Biochemist: This site on a DUF4143 domain-containing protein from the Terrabacteria group mixes greasy and aromatic side chains with charged ones. How does a minibinder cover the former without stranding the latter away from water?

The target: MTEGTECDNISKTLKNDQSEITRKTVSKYIGYLENAFLFYEAKRYDLKGKKYLANNSKYYLCDTSFRYAVNGTRNMDFGRVYENIVYLELRRRGYEVYVGKLYKKEVDFVAKKREAQIYIQVSDNISDEKTFEGEYSPLLAIRDAYPKMIIARTHHETYDYKGVQVVDICRWLRE

The starting 79-residue binder: MSEKEEKRFFAKLTVALQLAAAGSDDNIKKAAKIYKELLEEPFGELAKRYLPELEKQMQKKPIQKKALERIKKYLEENQ

Structural biologist: Every structure and binding effect here is inferred by computation, not observed. The starting binder has no reliable pose, and serves as the working design until a variant beats it.

Biochemist: What does T14A+Q18R do to the binder?

Structural biologist: It is predicted to be damaging. Neither version docks convincingly, so contacts cannot explain why.

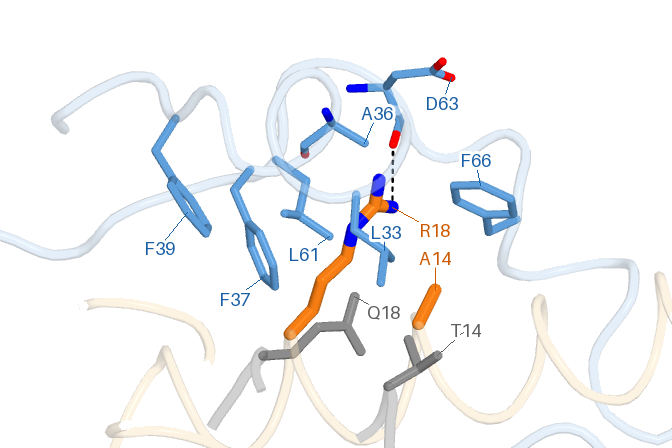
T14A+Q18R near target Leu33, Ala36 and Phe66, with old side chains gray, new ones orange and target residues blue. Throughout, dashed lines are the polar contacts of just the one model drawn; a bond that most other predictions lack is treated as absent in the text.

Biochemist: And A22L+I63Q?

Structural biologist: This pair is predicted to be advantageous and becomes the working design. A credible pose appears, with Leu22 in the first helix against target Leu61, Phe66 and Arg80, and Gln63 in the fourth against target Phe37. Leucine plausibly fills space that alanine cannot, though the two mutations share the credit.

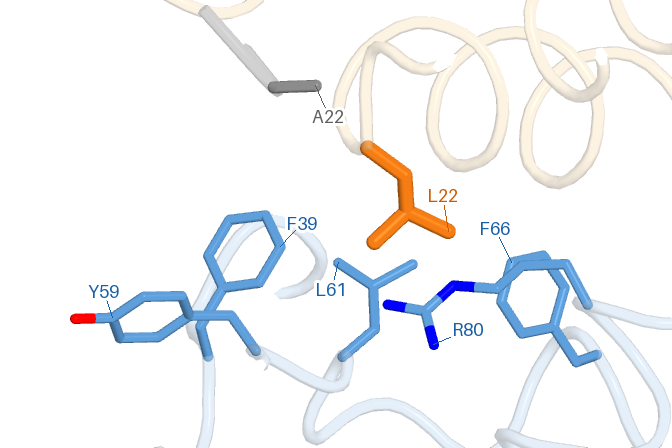
A22L beside target Leu61, Phe66 and Arg80.

Biochemist: What about Q57R+Q63I?

Structural biologist: The combination is predicted to be damaging, and the pose becomes uncertain. Gln57, in the third helix, loses its place against target Val26 and Ile30 and its hydrogen bond to Ser27, while binder Gln63 no longer meets target Phe37.

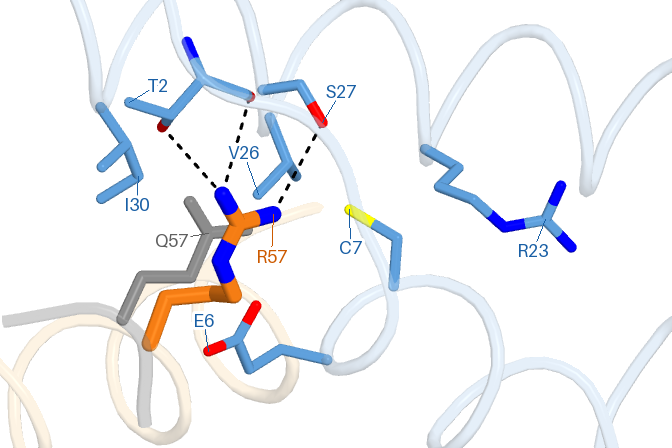
Q57R near target Val26, Ser27 and Ile30.

Biochemist: How does T14A fare alone?

Structural biologist: It is predicted to be damaging, leaving no dependable pose. Thr14 hydrogen-bonds to target Tyr29, and alanine lacks both its hydroxyl and its bulk. Either could matter.

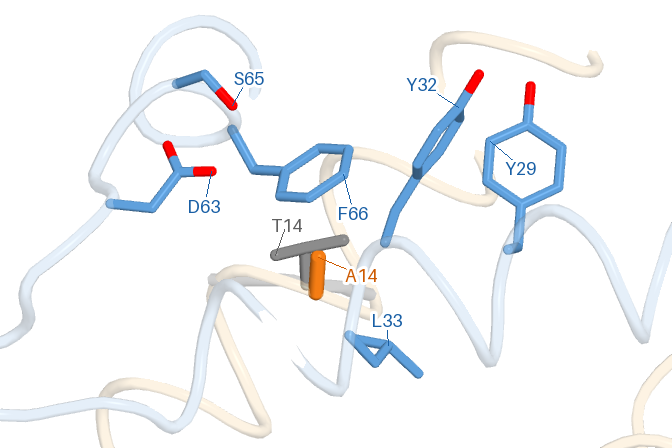
T14A near target Tyr29 and Leu33.

Biochemist: Take K7P+K12I+Q18R.

Structural biologist: That is predicted to be damaging, with no clear docking. Neither lysine has a steady target contact, but Gln18 hydrogen-bonds to the backbone of target Ala36 and lies against Leu61 and Phe66. I suspect arginine fits poorly there, although it is not isolated.

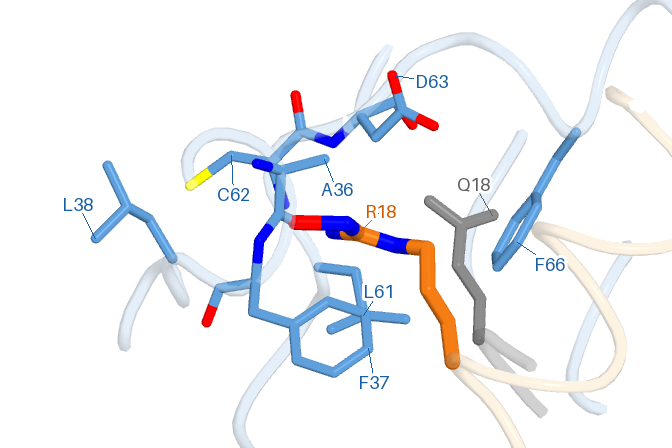
Q18R near target Ala36, Leu61 and Phe66.

Biochemist: And F10S+Q18P+L19R?

Structural biologist: This variant is predicted to be severely damaging and has no trustworthy pose. Besides Gln18, it replaces Phe10, which rests on target Thr25 and Tyr29, and Leu19, which touches target Phe78. Proline may also distort the first helix.

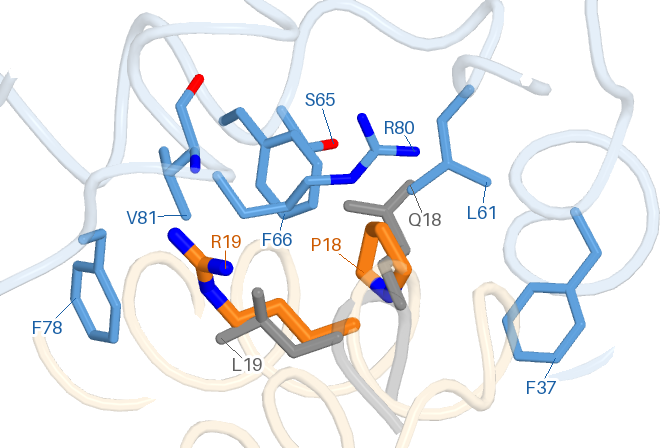
Q18P+L19R, overlaid on the earlier pose, near target Leu61, Phe66 and Phe78.

Biochemist: What comes of F10L+A21E+E37V?

Structural biologist: These too are predicted to be severely damaging, and the docking is unresolved. Binder Glu37 has no steady partner, but Ala21 sits against target Phe37, where glutamate could bury a charge. Shrinking Phe10 may contribute.

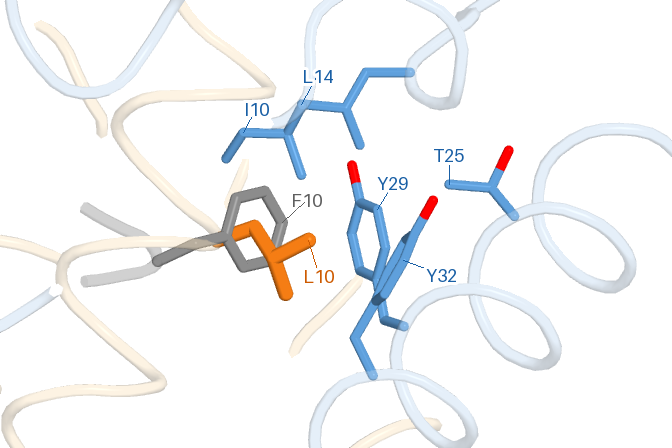
F10L beside target Thr25 and Tyr29.

Biochemist: How about L17Y+L22H?

Structural biologist: The pair is predicted to be damaging, with no settled pose. Leu17 covers target Leu33 and Phe37, and Leu22 covers target Leu61 and Phe66. More polar, rigid rings probably suit these greasy surfaces less well.

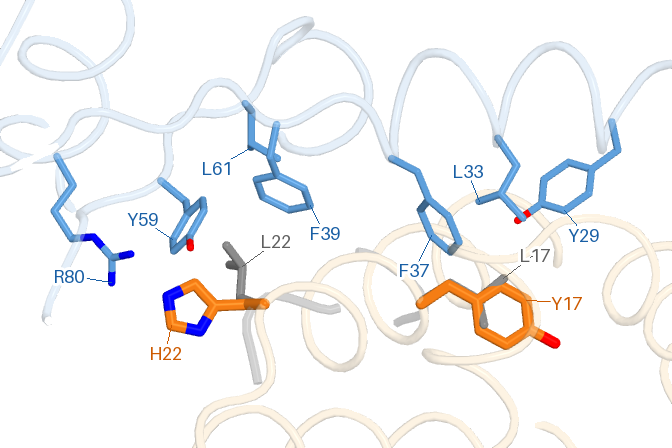
L17Y+L22H near target Leu33, Phe37 and Leu61.

Biochemist: What does K12T+N27T+Q64V do?

Structural biologist: It is predicted to be advantageous and is carried forward. Thr12 now grazes target Arg74, and Thr27 brushes target Val81 as well as Arg80. Val64 keeps target Phe37 but gives up glutamine's contacts with Ile30 and Leu33, including a hydrogen bond. Elsewhere, binder Thr14, Gln18 and Tyr50 gain target Leu33, Thr64 and Val26 respectively, so the benefit may lie in the overall seating.

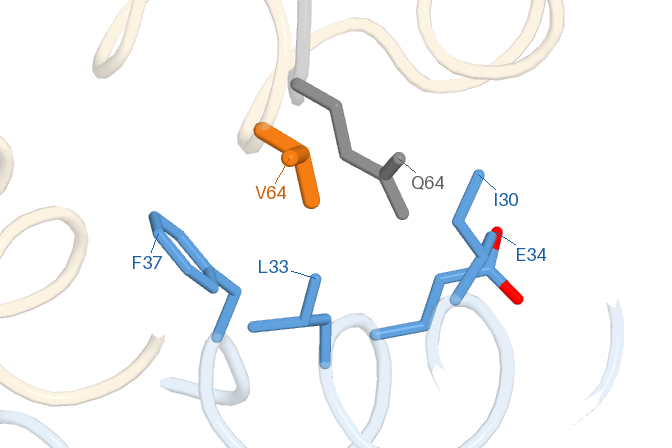
Q64V near target Ile30, Leu33 and Phe37.

Biochemist: And E6R+L22E?

Structural biologist: That variant is predicted to be strongly damaging and loses its defined pose. Glu6 lies against target Thr25 and Tyr29, and its charge is reversed. Glu22 would bring a carboxylate against target Leu61 and Phe66, a cost that nearby Arg80 may not repay.

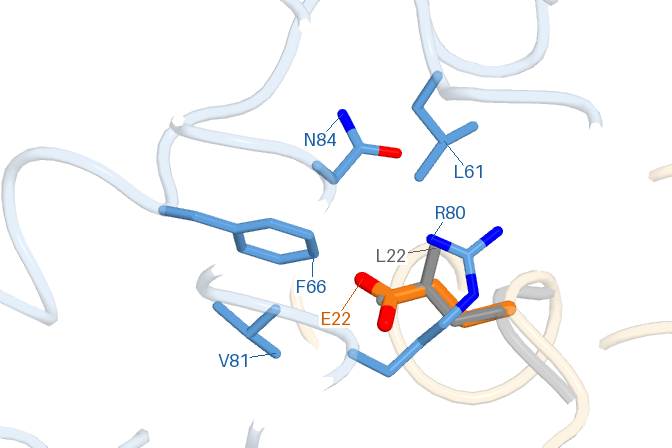
L22E, overlaid on the earlier pose, near target Leu61, Phe66 and Arg80.

Biochemist: What about Q18H by itself?

Structural biologist: This single mutation is predicted to be severely damaging, leaving no credible pose. Gln18 by now hydrogen-bonds to the backbone of target Ala36 and Asp63 while nestling against Leu61, Thr64 and Phe66. Its flexible amide both donates and accepts hydrogen bonds, in a geometry that histidine probably cannot copy.

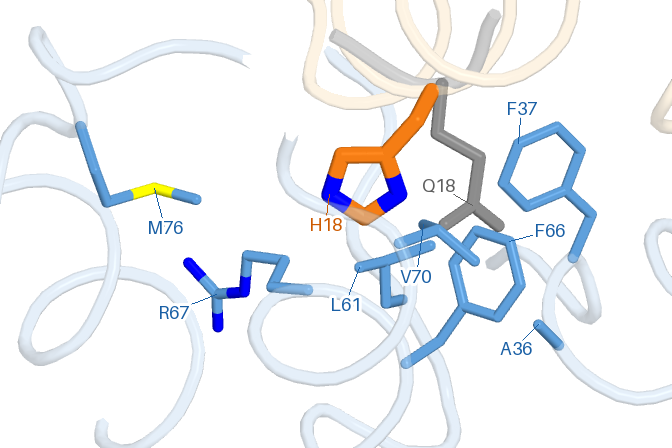
Q18H near target Ala36, Leu61 and Phe66.

Biochemist: Consider K7P+V64L.

Structural biologist: It is predicted to be advantageous and becomes the working design. Leu64 reaches target Ile30, Leu33 and Phe37, where valine meets only Phe37. That looks like glutamine's reach with a greasier surface, though Pro7, which drops lysine's faint touch on target Tyr29, could contribute. Binder Leu54 and Gln63 lose their packing on target Ile30 and Phe37 respectively.

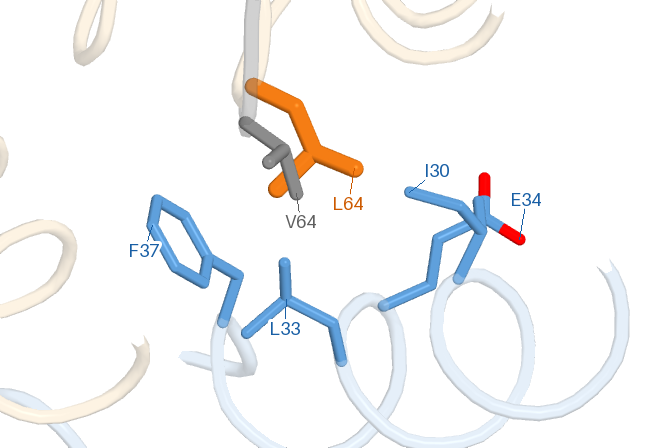
V64L beside target Ile30, Leu33 and Phe37.

Biochemist: And Q57N+K61M+Q63V?

Structural biologist: Together they are predicted to be strongly damaging, and no firm pose remains. Methionine cannot form the salt bridge from Lys61, in a binder loop, to target Glu34. Asparagine may be too short for Gln57's hydrogen bond to the backbone of target Arg23. Gln63 has only a marginal contact to lose.

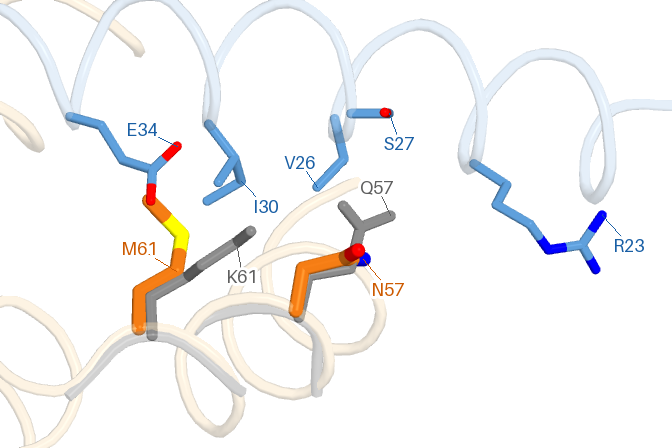
Q57N+K61M, overlaid on the earlier pose, near target Arg23, Ile30 and Glu34.

Biochemist: How does F10M+L22E+K30A fare?

Structural biologist: It is predicted to be severely damaging, with the docking again uncertain. Glu22 once more faces greasy target residues. The variant also replaces Phe10 beside target Tyr29 and removes Lys30, which lies on target Phe78 and hydrogen-bonds to the backbone of Arg74.

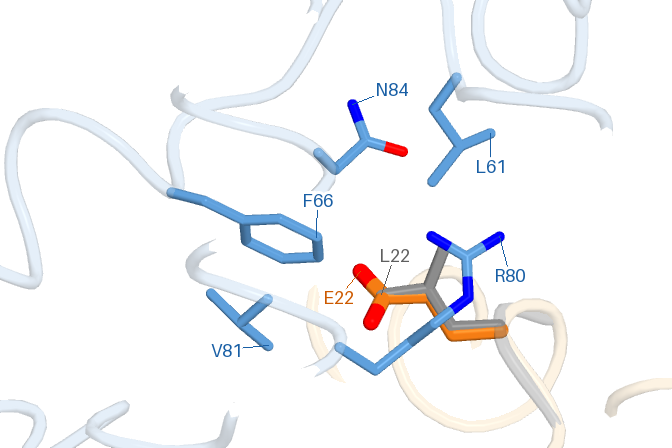
L22E, overlaid on the earlier pose, beside target Phe66, Arg80 and Val81.

Biochemist: What does V15L do?

Structural biologist: It is predicted to be advantageous, and it is kept. Valine touches target Met76, whereas leucine meets Phe66. The extra reach toward that ring may help, as may leucine's greater preference for a helix.

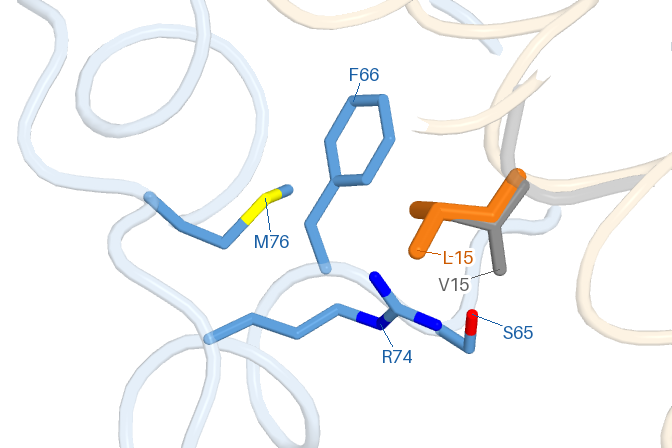
V15L near target Phe66 and Met76.

Biochemist: And F10I+K30E?

Structural biologist: The pair is predicted to be advantageous and joins the working design. Ile10 keeps target Tyr29 and trades Thr25 for Leu33. Glu30 stays on target Phe78 without lysine's hydrogen bond, by then to the backbone of Asn75. Target Tyr29 changes partners, gaining a hydrogen bond from binder Glu6 and packing from Tyr50, while losing Leu13 and its hydrogen bonds to residues 10 and 14. So Thr14's bond appears replaceable.

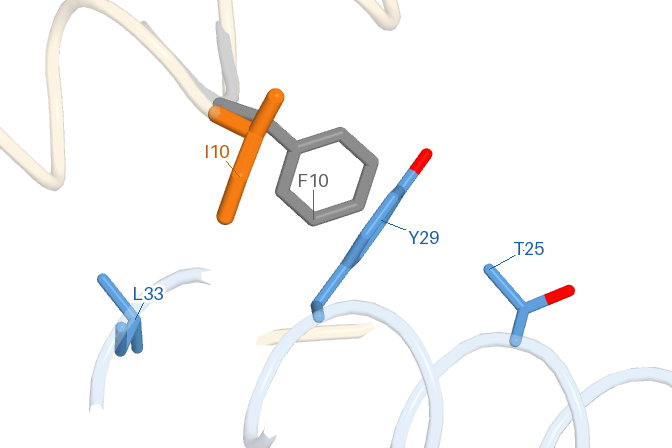
F10I near target Thr25, Tyr29 and Leu33.

Biochemist: What about T12I+D26E?

Structural biologist: It is predicted to be strongly damaging, and the binder shifts. Glu26 keeps aspartate's contact with target Phe78, but Ile12 meets target Leu173 and Arg174, where threonine only skims Arg74. Binder Arg8 also engages that end of the target. Meanwhile Leu15 leaves target Phe66, and Gln18 loses target Leu61 and its bond to Asp63. The new contacts seem a poor exchange.

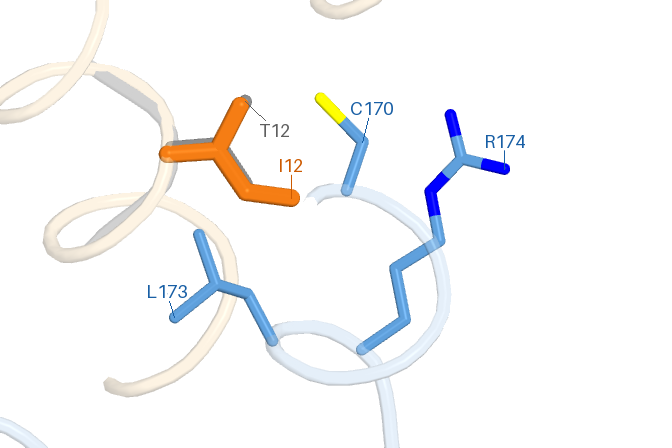
T12I near target Leu173 and Arg174, with the two designs superimposed.

Biochemist: Which design comes out best overall?

Structural biologist: The one carrying K7P+F10I+K12T+V15L+A22L+N27T+K30E+I63Q+Q64L. It is predicted to be far better than the start, with a confidently modelled interface.

Its sequence: MSEKEEPRFIATLTLALQLAALGSDDTIKEAAKIYKELLEEPFGELAKRYLPELEKQMQKKPQLKKALERIKKYLEENQ

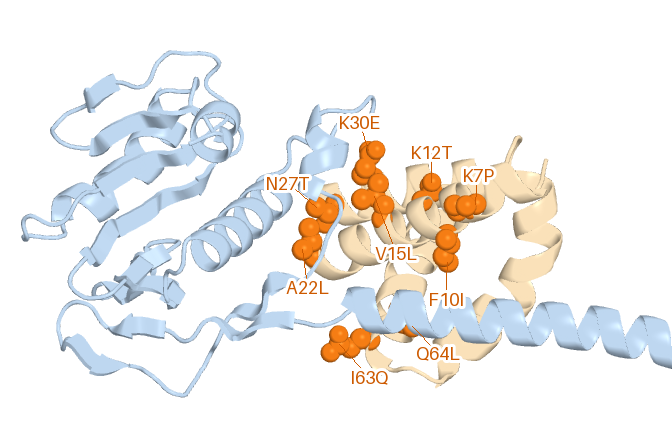
The final complex, with the target pale blue, the binder pale orange and side chains that differ from the start as orange spheres.

Biochemist: So what does this target want from a binder?

Structural biologist: The predictions favor aliphatic side chains over two hydrophobic patches. Binder Ile10, Leu17, Ala21 and Leu64, helped by Thr14, cover target Tyr29, Leu33 and Phe37. Binder Leu15, Leu19 and Leu22 surround target Phe66. Between the patches, the binder's Gln18 satisfies target backbone groups, and even histidine is a poor substitute.

Around that core, binder Tyr50, Leu54 and Gln57 cover target Val26 and Ile30, and residues 26, 27 and 30 lie on target Phe78. Polar partners line the rim: binder Glu6 with target Tyr29, binder Glu37 with target Arg74, and binder Lys61 with target Glu34.

The predictions argue against replacing Gln18 or trimming Thr14 to alanine. Less firmly, since those mutations come in groups, they disfavor charge at binder positions 19, 21 and 22, rings at 17 and 22, changes to Gln57 and Lys61, and peripheral contacts gained at the core's expense.